# A minibinder across the strands of Pseudomonas FlgA

A phenylalanine on one strand of FlgA, the Pseudomonas flagellar basal body P-ring formation protein, sits where a strand and the helix of a 70-residue minibinder meet the target. All structures here are models, and the effects on binding estimated from them have not been tested by experiment.

Target sequence: MVRPQVRLLSQGIRSRVPVAFSGTVCGHDRPSVVTVWFKVQAWKQAWVYGRNGRADQVVTDVQPRLERVDLAAAQLSPDDLPNDVAGQWLNQSVNAGMPVLKRHLKAEPLVYRDAPVTVVVYGPGLMLRTEGKALRPGVLGERVPVMLDGAESSLLAVVAGKGEVHVER

Starting binder: QEEEEFQVIFDFDGVTYNVKLELTENFNLDGFPIEVVAADGKVKKTIKGSSSSDIAKAAADLLLKLFANR

Modelled complex:
Amino acid sequence: MVRPQVRLLSQGIRSRVPVAFSGTVCGHDRPSVVTVWFKVQAWKQAWVYGRNGRADQVVTDVQPRLERVDLAAAQLSPDDLPNDVAGQWLNQSVNAGMPVLKRHLKAEPLVYRDAPVTVVVYGPGLMLRTEGKALRPGVLGERVPVMLDGAESSLLAVVAGKGEVHVER
Amino acid sequence: QEEEEFQVIFDFDGVTYNVKLELTENFNLDGFPIEVVAADGKVKKTIKGSSSSDIAKAAADLLLKLFANR
């Protein structure tokens, strides 16, 4: 008699999962395999869209709600689910009733192309605040070119907040 | 209880799993000695012997190890 081997025949969380049991059964000369099927439910509180939405829409506009979702039926992994949806934007169309997934979301730009920004310049013994325009959109921590008021050339600044960029000298 | 659907319910990392044995045909696993290793602390129903229930528990434990713990 040999210890049976147990093997999962499918990948990921899903509602029907086959498991193969293999080994040599007493009274038989050759290995045998038995496949046993399981029904699986995997319930989790997850964000769900309350309304249809389109790309470039703020997620709050589609009224996300926490609901109990069966990840197995939806063929989702917990890793697909965002912990928080606040402040994020859609990067694609979505439908009401659909679970909110990480891949649906993009960060809100904190500065926009040609939008005014406060520019804070840091240096040894120096902190200056001035105004300029961001030359491209950027999210928190991203380097974007900024044109200071009255300047004819840009400099790179780090997005530090809504309408605010930092330059370290 | 001849009609009782065998199932195991457990919680891990904010997910509640319900795993049910799907008995669609007569099959006999009595010749397979299965050692059932329960996932830490969350098996809701204990199954005795080497029966269809023991197989379902072993599979639920495997699913826990593969889905919840990776």
């Amino acid at each position: 008699m040999v210890r049976p081997q147990v093997r999962l025949l499918s990948q990921g969380i899903r509602s029907r999962v086959p498991v193969a049991f293999s080994g040599t059964v007493c009274g038989h000369d050759r290995p045998s395999v038995v496949t046993v099927w399981f029904k699986v439910q995997a319930w989790k509180q997850a964000w769900v869209y309350g309304r249809n939405g389109r790309a470039d829409q703020v997620v709050t506009d589609v009224q996300p709600r926490l609901e109990r979702v069966d990840l197995a039926a939806a063929q989702l992994s917990p890793d697909d689910l965002p912990n928080d949806v606040a402040g994020q934007w859609l990067n694609q169309s979505v439908n009401a009733g659909m679970p909110v997934l990480k891949r649906h979301l993009k960060a809100e730009p904190l500065v926009y192309r040609d939008a005014p920004v406060t520019v804070v310049v840091y240096g040894p013994g120096l902190m200056l605040r001035t105004e300029g325009k961001a030359l491209r959109p950027g999210v928190l921590g991203e380097r974007v070119p900024v044109m200071l008021d009255g300047a004819e050339s840009s400099l790179l600044a780090v997005v530090a907040g809504k309408g605010e960029v930092h330059v370290e000298r | 209880q001849e009609e009782e659907e065998f199932q195991v319910i457990f919680d891990f990392d904010g997910v509640t799993y319900n795993v049910k044995l799907e008995l669609t045909e007569n099959f006999n696993l009595d010749g397979f000695p299965i050692e059932v290793v329960a996932a830490d602390g969350k098996v809701k129903k204990t199954i005795k012997g080497s029966s269809s229930s023991d197989i379902a528990k072993a599979a639920a434990d495997l699913l826990l190890k593969l889905f919840a713990n990776r």

That phenylalanine is target F21. Nearby, the binder's second strand pairs with target W37 to W43. Every change is in the binder, and each variant is built on and compared with the template, the best design up to that point.

## The second strand and the helix

L21R, in the second strand, is predicted to be harmful. The leucine lies against target F38, whereas the arginine variant cannot be placed reliably on FlgA. A charged group is probably a poor substitute on this nonpolar patch.

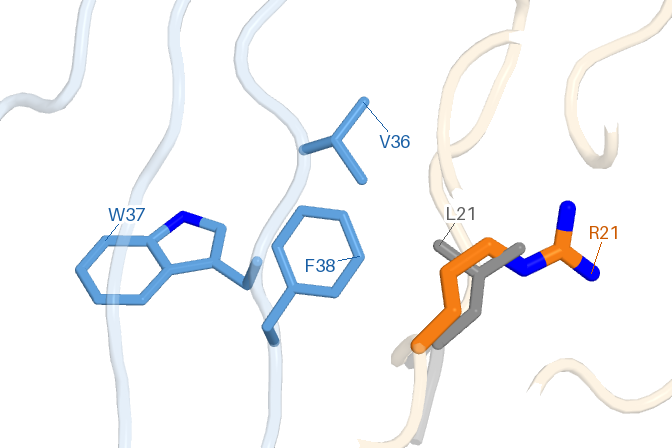
L21R beside target V36, W37 and F38, with the old side chain gray, the new one orange and target residues blue, as in the other close-ups. Each close-up shows one of several predicted models, with close polar atoms joined by dashes; some don't hold up in repeat predictions, and the text doesn't count them.

V15I, E25H and I55V are together expected to be harmful. In the template, strand residue V15 meets target A42 and K44, loop residue E25 has no lasting contact, and helix residue I55 rests on target F21. Valine may cover that ring less well, but the variant has no dependable binding geometry and the changes cannot be separated.

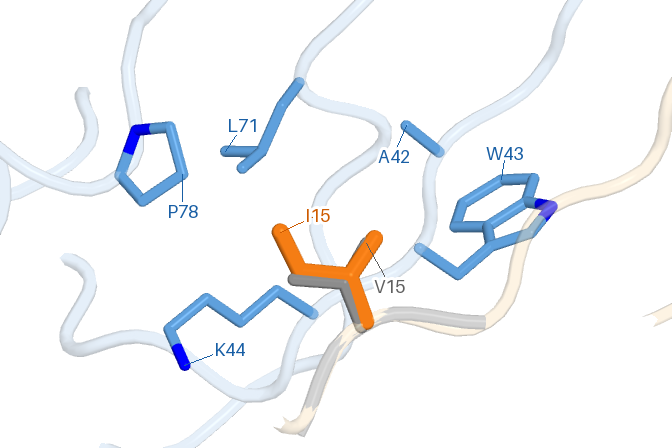
V15I near target A42, W43, K44 and P78.

For L62W, in the helix, the prediction is harmful. Leucine contacts target V6, and with tryptophan the placement of the binder becomes uncertain. The much larger ring may not fit between the helix and the target.

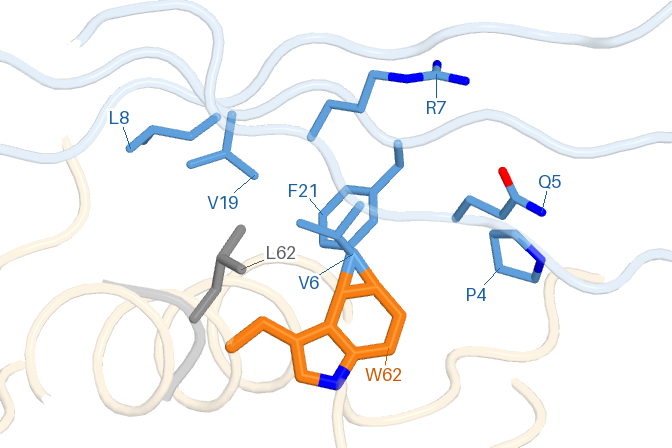
L62W among target V6, L8, V19 and F21.

F67L, near the end of the helix, is also predicted to be harmful. The phenylalanine lies against target G12 and I13, while the leucine variant yields no trustworthy complex. Since leucine is also hydrophobic, the reach or flat shape of the ring may be what matters.

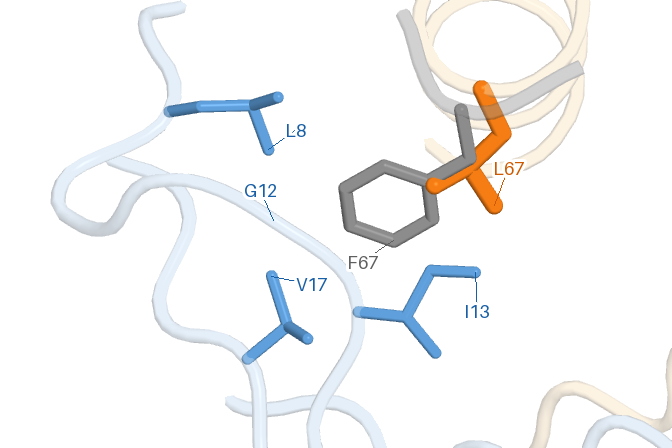
F67L near target L8, G12, I13 and V17.

Combining E5A, D13S and F67Q is modelled as harmful. Of the binder's loop residues, E5 has no regular partner and D13 only grazes target K44. Glutamine puts a polar amide in place of the ring on target G12 and I13. The binding mode is unresolved, which fits a need for that ring without isolating it.

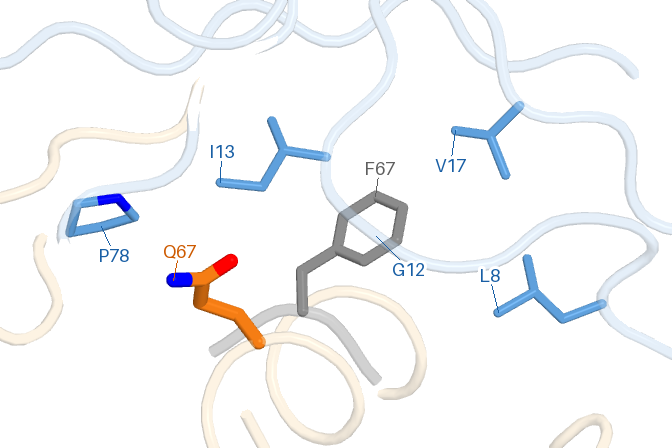
F67Q near target L8, G12, I13 and V17.

N18M, F32L and I55S make a variant that is predicted to be harmful. They remove a second-strand amide that hydrogen-bonds to target Q41, a loop ring on target S22 and V25, and the helix's hydrophobic contact with target F21. Any of these losses could explain why no convincing complex emerges.

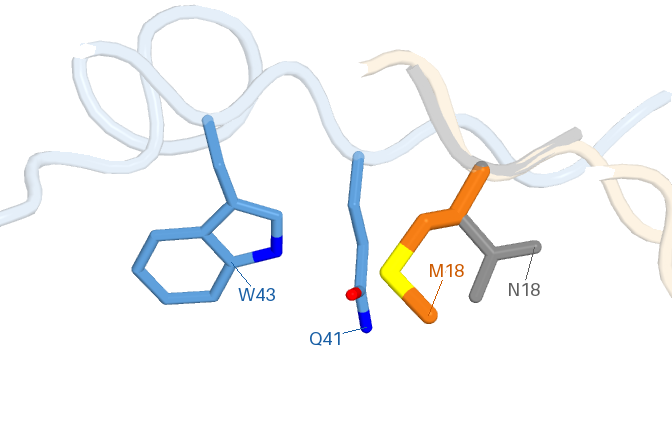
N18M beside target Q41 and W43.

V15I, L21P and A59G are jointly predicted to be helpful. Binder I15 keeps the contacts with target A42 and K44 and extends to target P78. Proline retains a nonpolar contact with target F38, while G59 in the helix only brushes target F21 and F38, the latter formerly touched by alanine. Binder F27 gains target V34, and binder V19 loses target F38.

No single change can take the credit, particularly as V15I also appears in an earlier, unfavorable combination. This variant becomes the template.

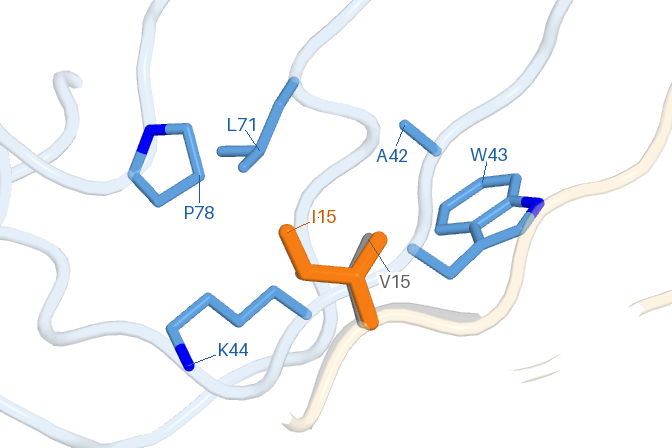
V15I beside target A42, K44, L71 and P78.

## The loops and the neighboring strand

With F27L, L29K and A56I, the expected effect is harmful. In the loop after the second strand, F27 spans target V34 and V36, but leucine reaches only V34. Lysine gives up the hold of L29 on target V34, and helix position 56 remains marginal to target F38. Although binder V19 regains target F38, thinner hydrophobic cover of the valines plausibly outweighs it.

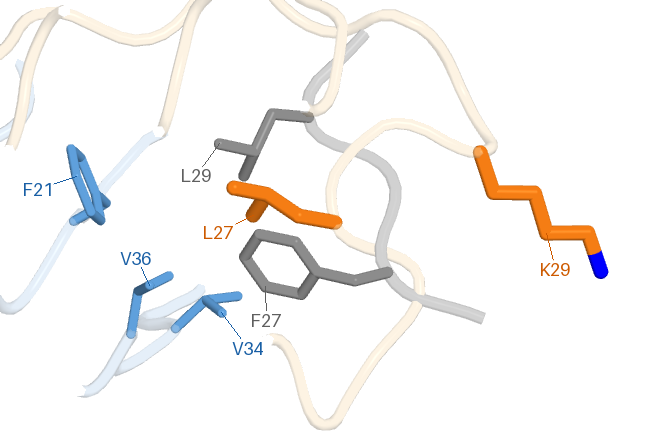
F27L and L29K near target F21, V34 and V36.

V19A, in the second strand, is predicted to be harmful. Valine sits against target V40, whereas alanine just skims target K39 and V40. Binder L62 picks up target V6, but this apparently does not make up for the shorter side chain.

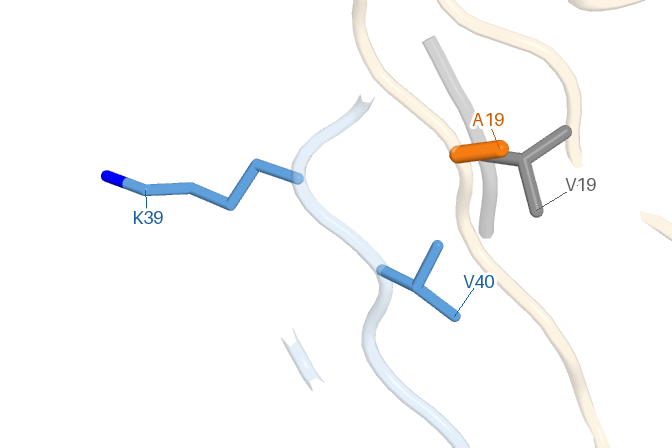
V19A opposite target K39 and V40.

A39P, in the loop after the third strand, is predicted to be very helpful. Alanine contacts target V6; proline instead lies against target V17 and P18. Backbone hydrogen bonds appear from binder E35 to target S22 and from binder V37 to target A20, and binder L29 reaches target S32.

The third strand thus pairs with another edge of FlgA. Proline restricts its own backbone and may hold the strand in a suitable register, while offering a nonpolar ring to a nonpolar patch. A39P is carried into the template.

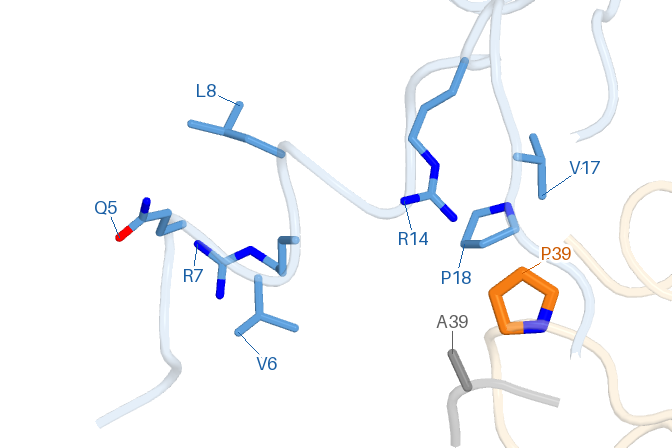
A39P among target V6, L8, V17 and P18.

## The third strand and the edge around target F21

E35V, in the third strand, is expected to be very harmful. The backbone bond from this position to target S22 disappears, as does the bond from binder V37 to target A20, and binder L29 leaves target F21 and S32. Valine normally suits strands and can make the same backbone bond, so the contacts do not reveal why the pairing is lost.

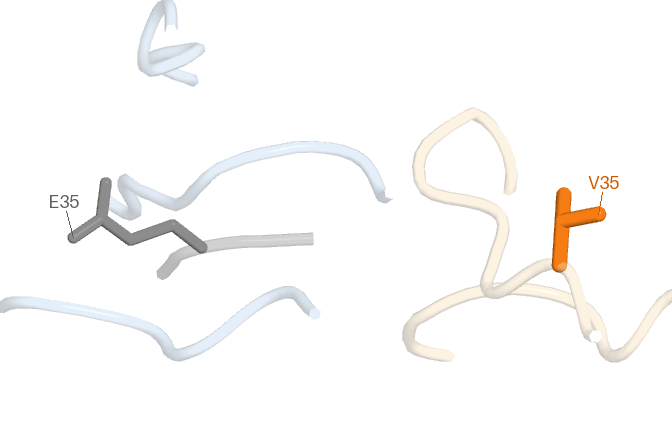
E35V, with the old binder laid onto the new pose and no target residue close enough to draw.

E35V together with A56I and L63I is likewise predicted to be very harmful. Here V35 keeps the bond to target S22. In the helix, I56 makes fuller contact with target F38, and I63 adds target V19 to the leucine's partners, target V17 and F38. However, the binder shifts, its P39 leaving target V17 and P18 and its L29 leaving target S32. Extra helix contact seems not to compensate, and a broken bond to target S22 cannot explain both E35V variants.

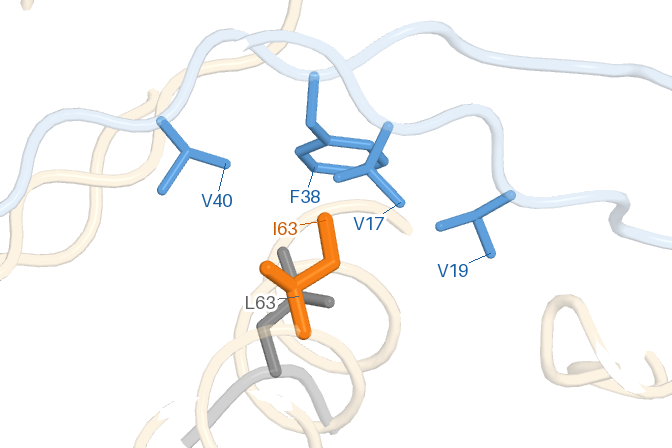
L63I among target V17, V19, F38 and V40.

The prediction for D30G, I34V and F67L is strongly harmful. Loop residue D30 hydrogen-bonds to the backbone of target T24 and C26, whereas glycine merely grazes target V25. Binder V34 keeps the third strand's contact with target F21, but L67 loses target V40, the phenylalanine's partner in this template. Binder P39 also trades target V17 for V6. The lost loop bonds and the lost ring are both plausible causes.

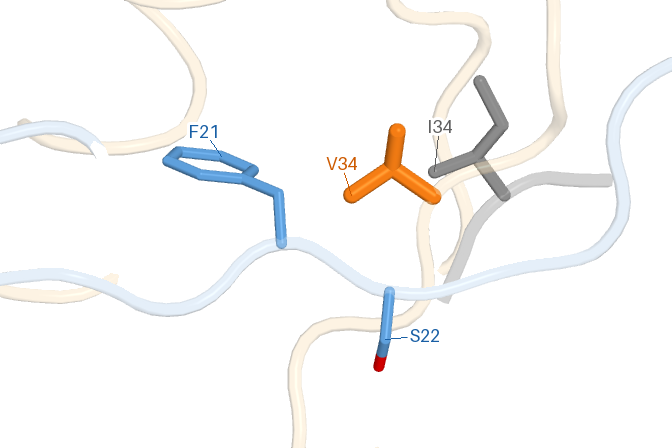
I34V beside target F21 and S22.

P33T, just before the third strand, is modelled as very harmful. Proline lightly touches target S22, and threonine lightly touches both target S22 and P4. The larger differences lie elsewhere: binder E35 loses its bond to target S22, and binder L29 leaves target F21 and S32, although binder A58 gains that ring. The proline probably serves by shaping the loop as it enters the strand.

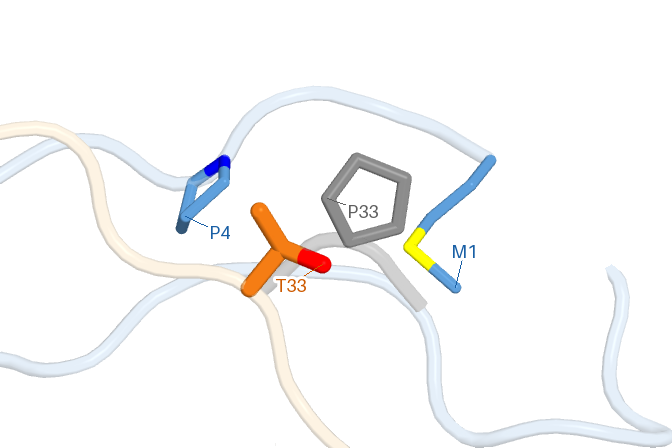
P33T near target M1 and P4.

## Side chains along both paired edges

I15R, E22Q and L62I are predicted to be very harmful in combination. Arginine replaces the hydrophobic contact with target A42, K44 and P78 and brings a positive charge near the lysine. Just past the second strand, glutamine cannot form the salt bridge of E22 with target R16. Helix residue L62 only brushes target V19. Charge may be responsible, but the variant's position on FlgA is too uncertain to tell.

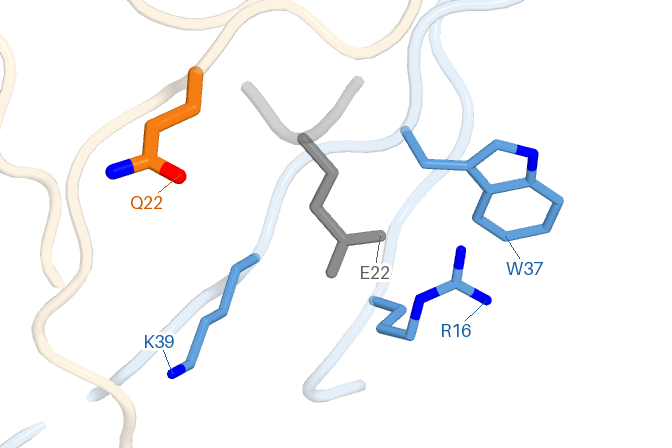
E22Q near target R16, W37 and K39, with the variant laid onto the earlier design's pose.

I34T, L62A and R70Y have a harmful predicted effect. The more polar threonine loses the isoleucine's contact with target F21, and binder L29 detaches from target F21, S32 and V34. Binder A62 now meets target V6 and L8, and terminal Y70 lies against target G12, where arginine only skimmed target S77. These gains apparently count for less than the uncovering of target F21.

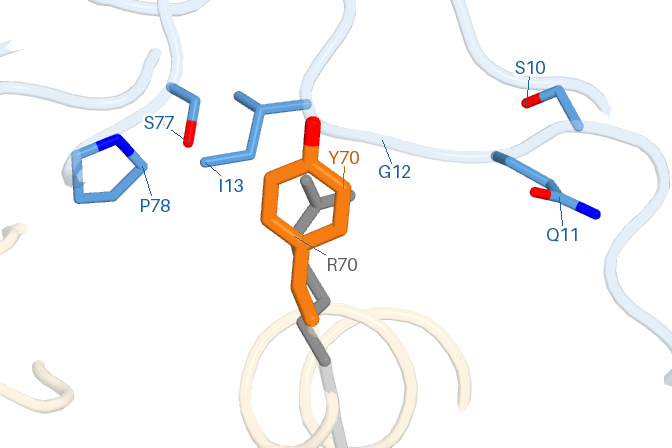
R70Y near target G12, I13, S77 and P78.

N18I, in the second strand, is expected to be very harmful. Isoleucine retains the backbone bond to target Q41 and rests against that residue, but cannot make the asparagine's side-chain hydrogen bond. Binder L29 and I47 also lose target F21. Together with the variant containing N18M, this suggests that a polar partner suits target Q41, though it does not explain the distant losses.

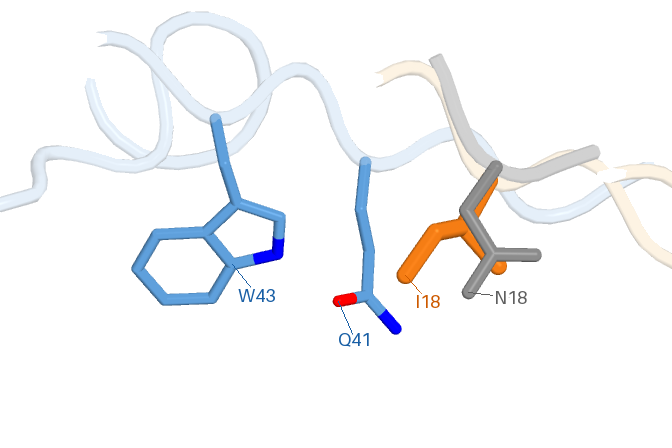
N18I beside target Q41 and W43.

For N28L, V36Y and V37Y, the predicted result is very harmful. Loop position 28 loses its light contacts with target T24, V25 and V34. In the third strand, Y36 still meets target F21 and Y37 still bonds to target A20. Binder N18, however, loses its side-chain bond to target Q41, binder L29 loses target S32, and binder P39 loses target P18. The bulky rings may unsettle the fit, although N28L could also contribute.

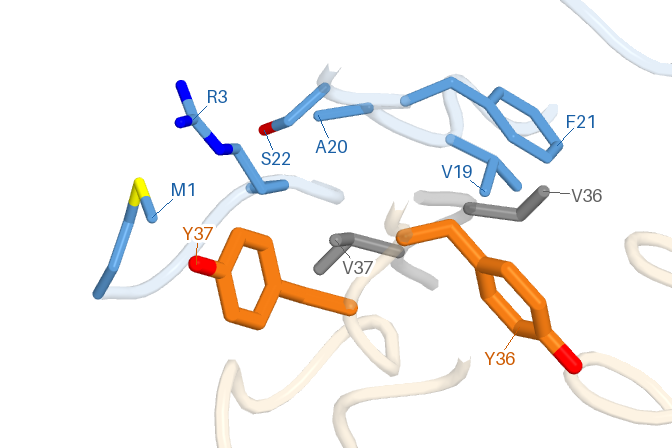
V36Y and V37Y near target V19, A20, F21 and S22.

## The interface as a whole

The best design carries V15I, L21P, A39P and A59G. It is predicted to bind far better than the starting binder, and its interface is modelled with confidence.

Final binder: QEEEEFQVIFDFDGITYNVKPELTENFNLDGFPIEVVAPDGKVKKTIKGSSSSDIAKAGADLLLKLFANR

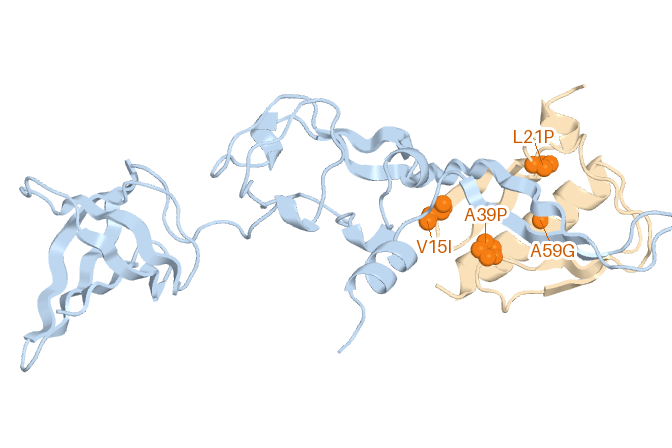
The final complex, with the target pale blue, the binder pale orange and side chains that differ from the start shown as orange spheres.

The predictions favor a binder that pairs with two edges of FlgA: its second strand along target W37 to W43, and its third along target A20 to S22, with loop residues D30 and G31 bonding to target T24. Proline is preferred at binder positions 33 and 39, on either side of the third strand, and glutamate over valine at 35.

Hydrophobic side chains are favored around target F21, supplied by binder F27, L29, I34, V36, I47 and I55. Target F38 and V40 suit nonpolar partners at binder 19, 21, 63 and 67, with more bulk than alanine at 19 and an aromatic ring at 67. Binder I15 reaches target P78. Among the polar contacts, asparagine at binder 18 suits target Q41, and glutamate at 22 complements target R16, although the latter is never changed alone.

The models argue against arginine at binder 21, tryptophan at 62 and isoleucine at 18. On evidence from combined changes only, they also disfavor positive charge at 15 or 29, polar residues at 34 or 55, and tyrosines in the third strand. New contacts are expected to be of little use when they come at the cost of the strand pairing or the cover over target F21.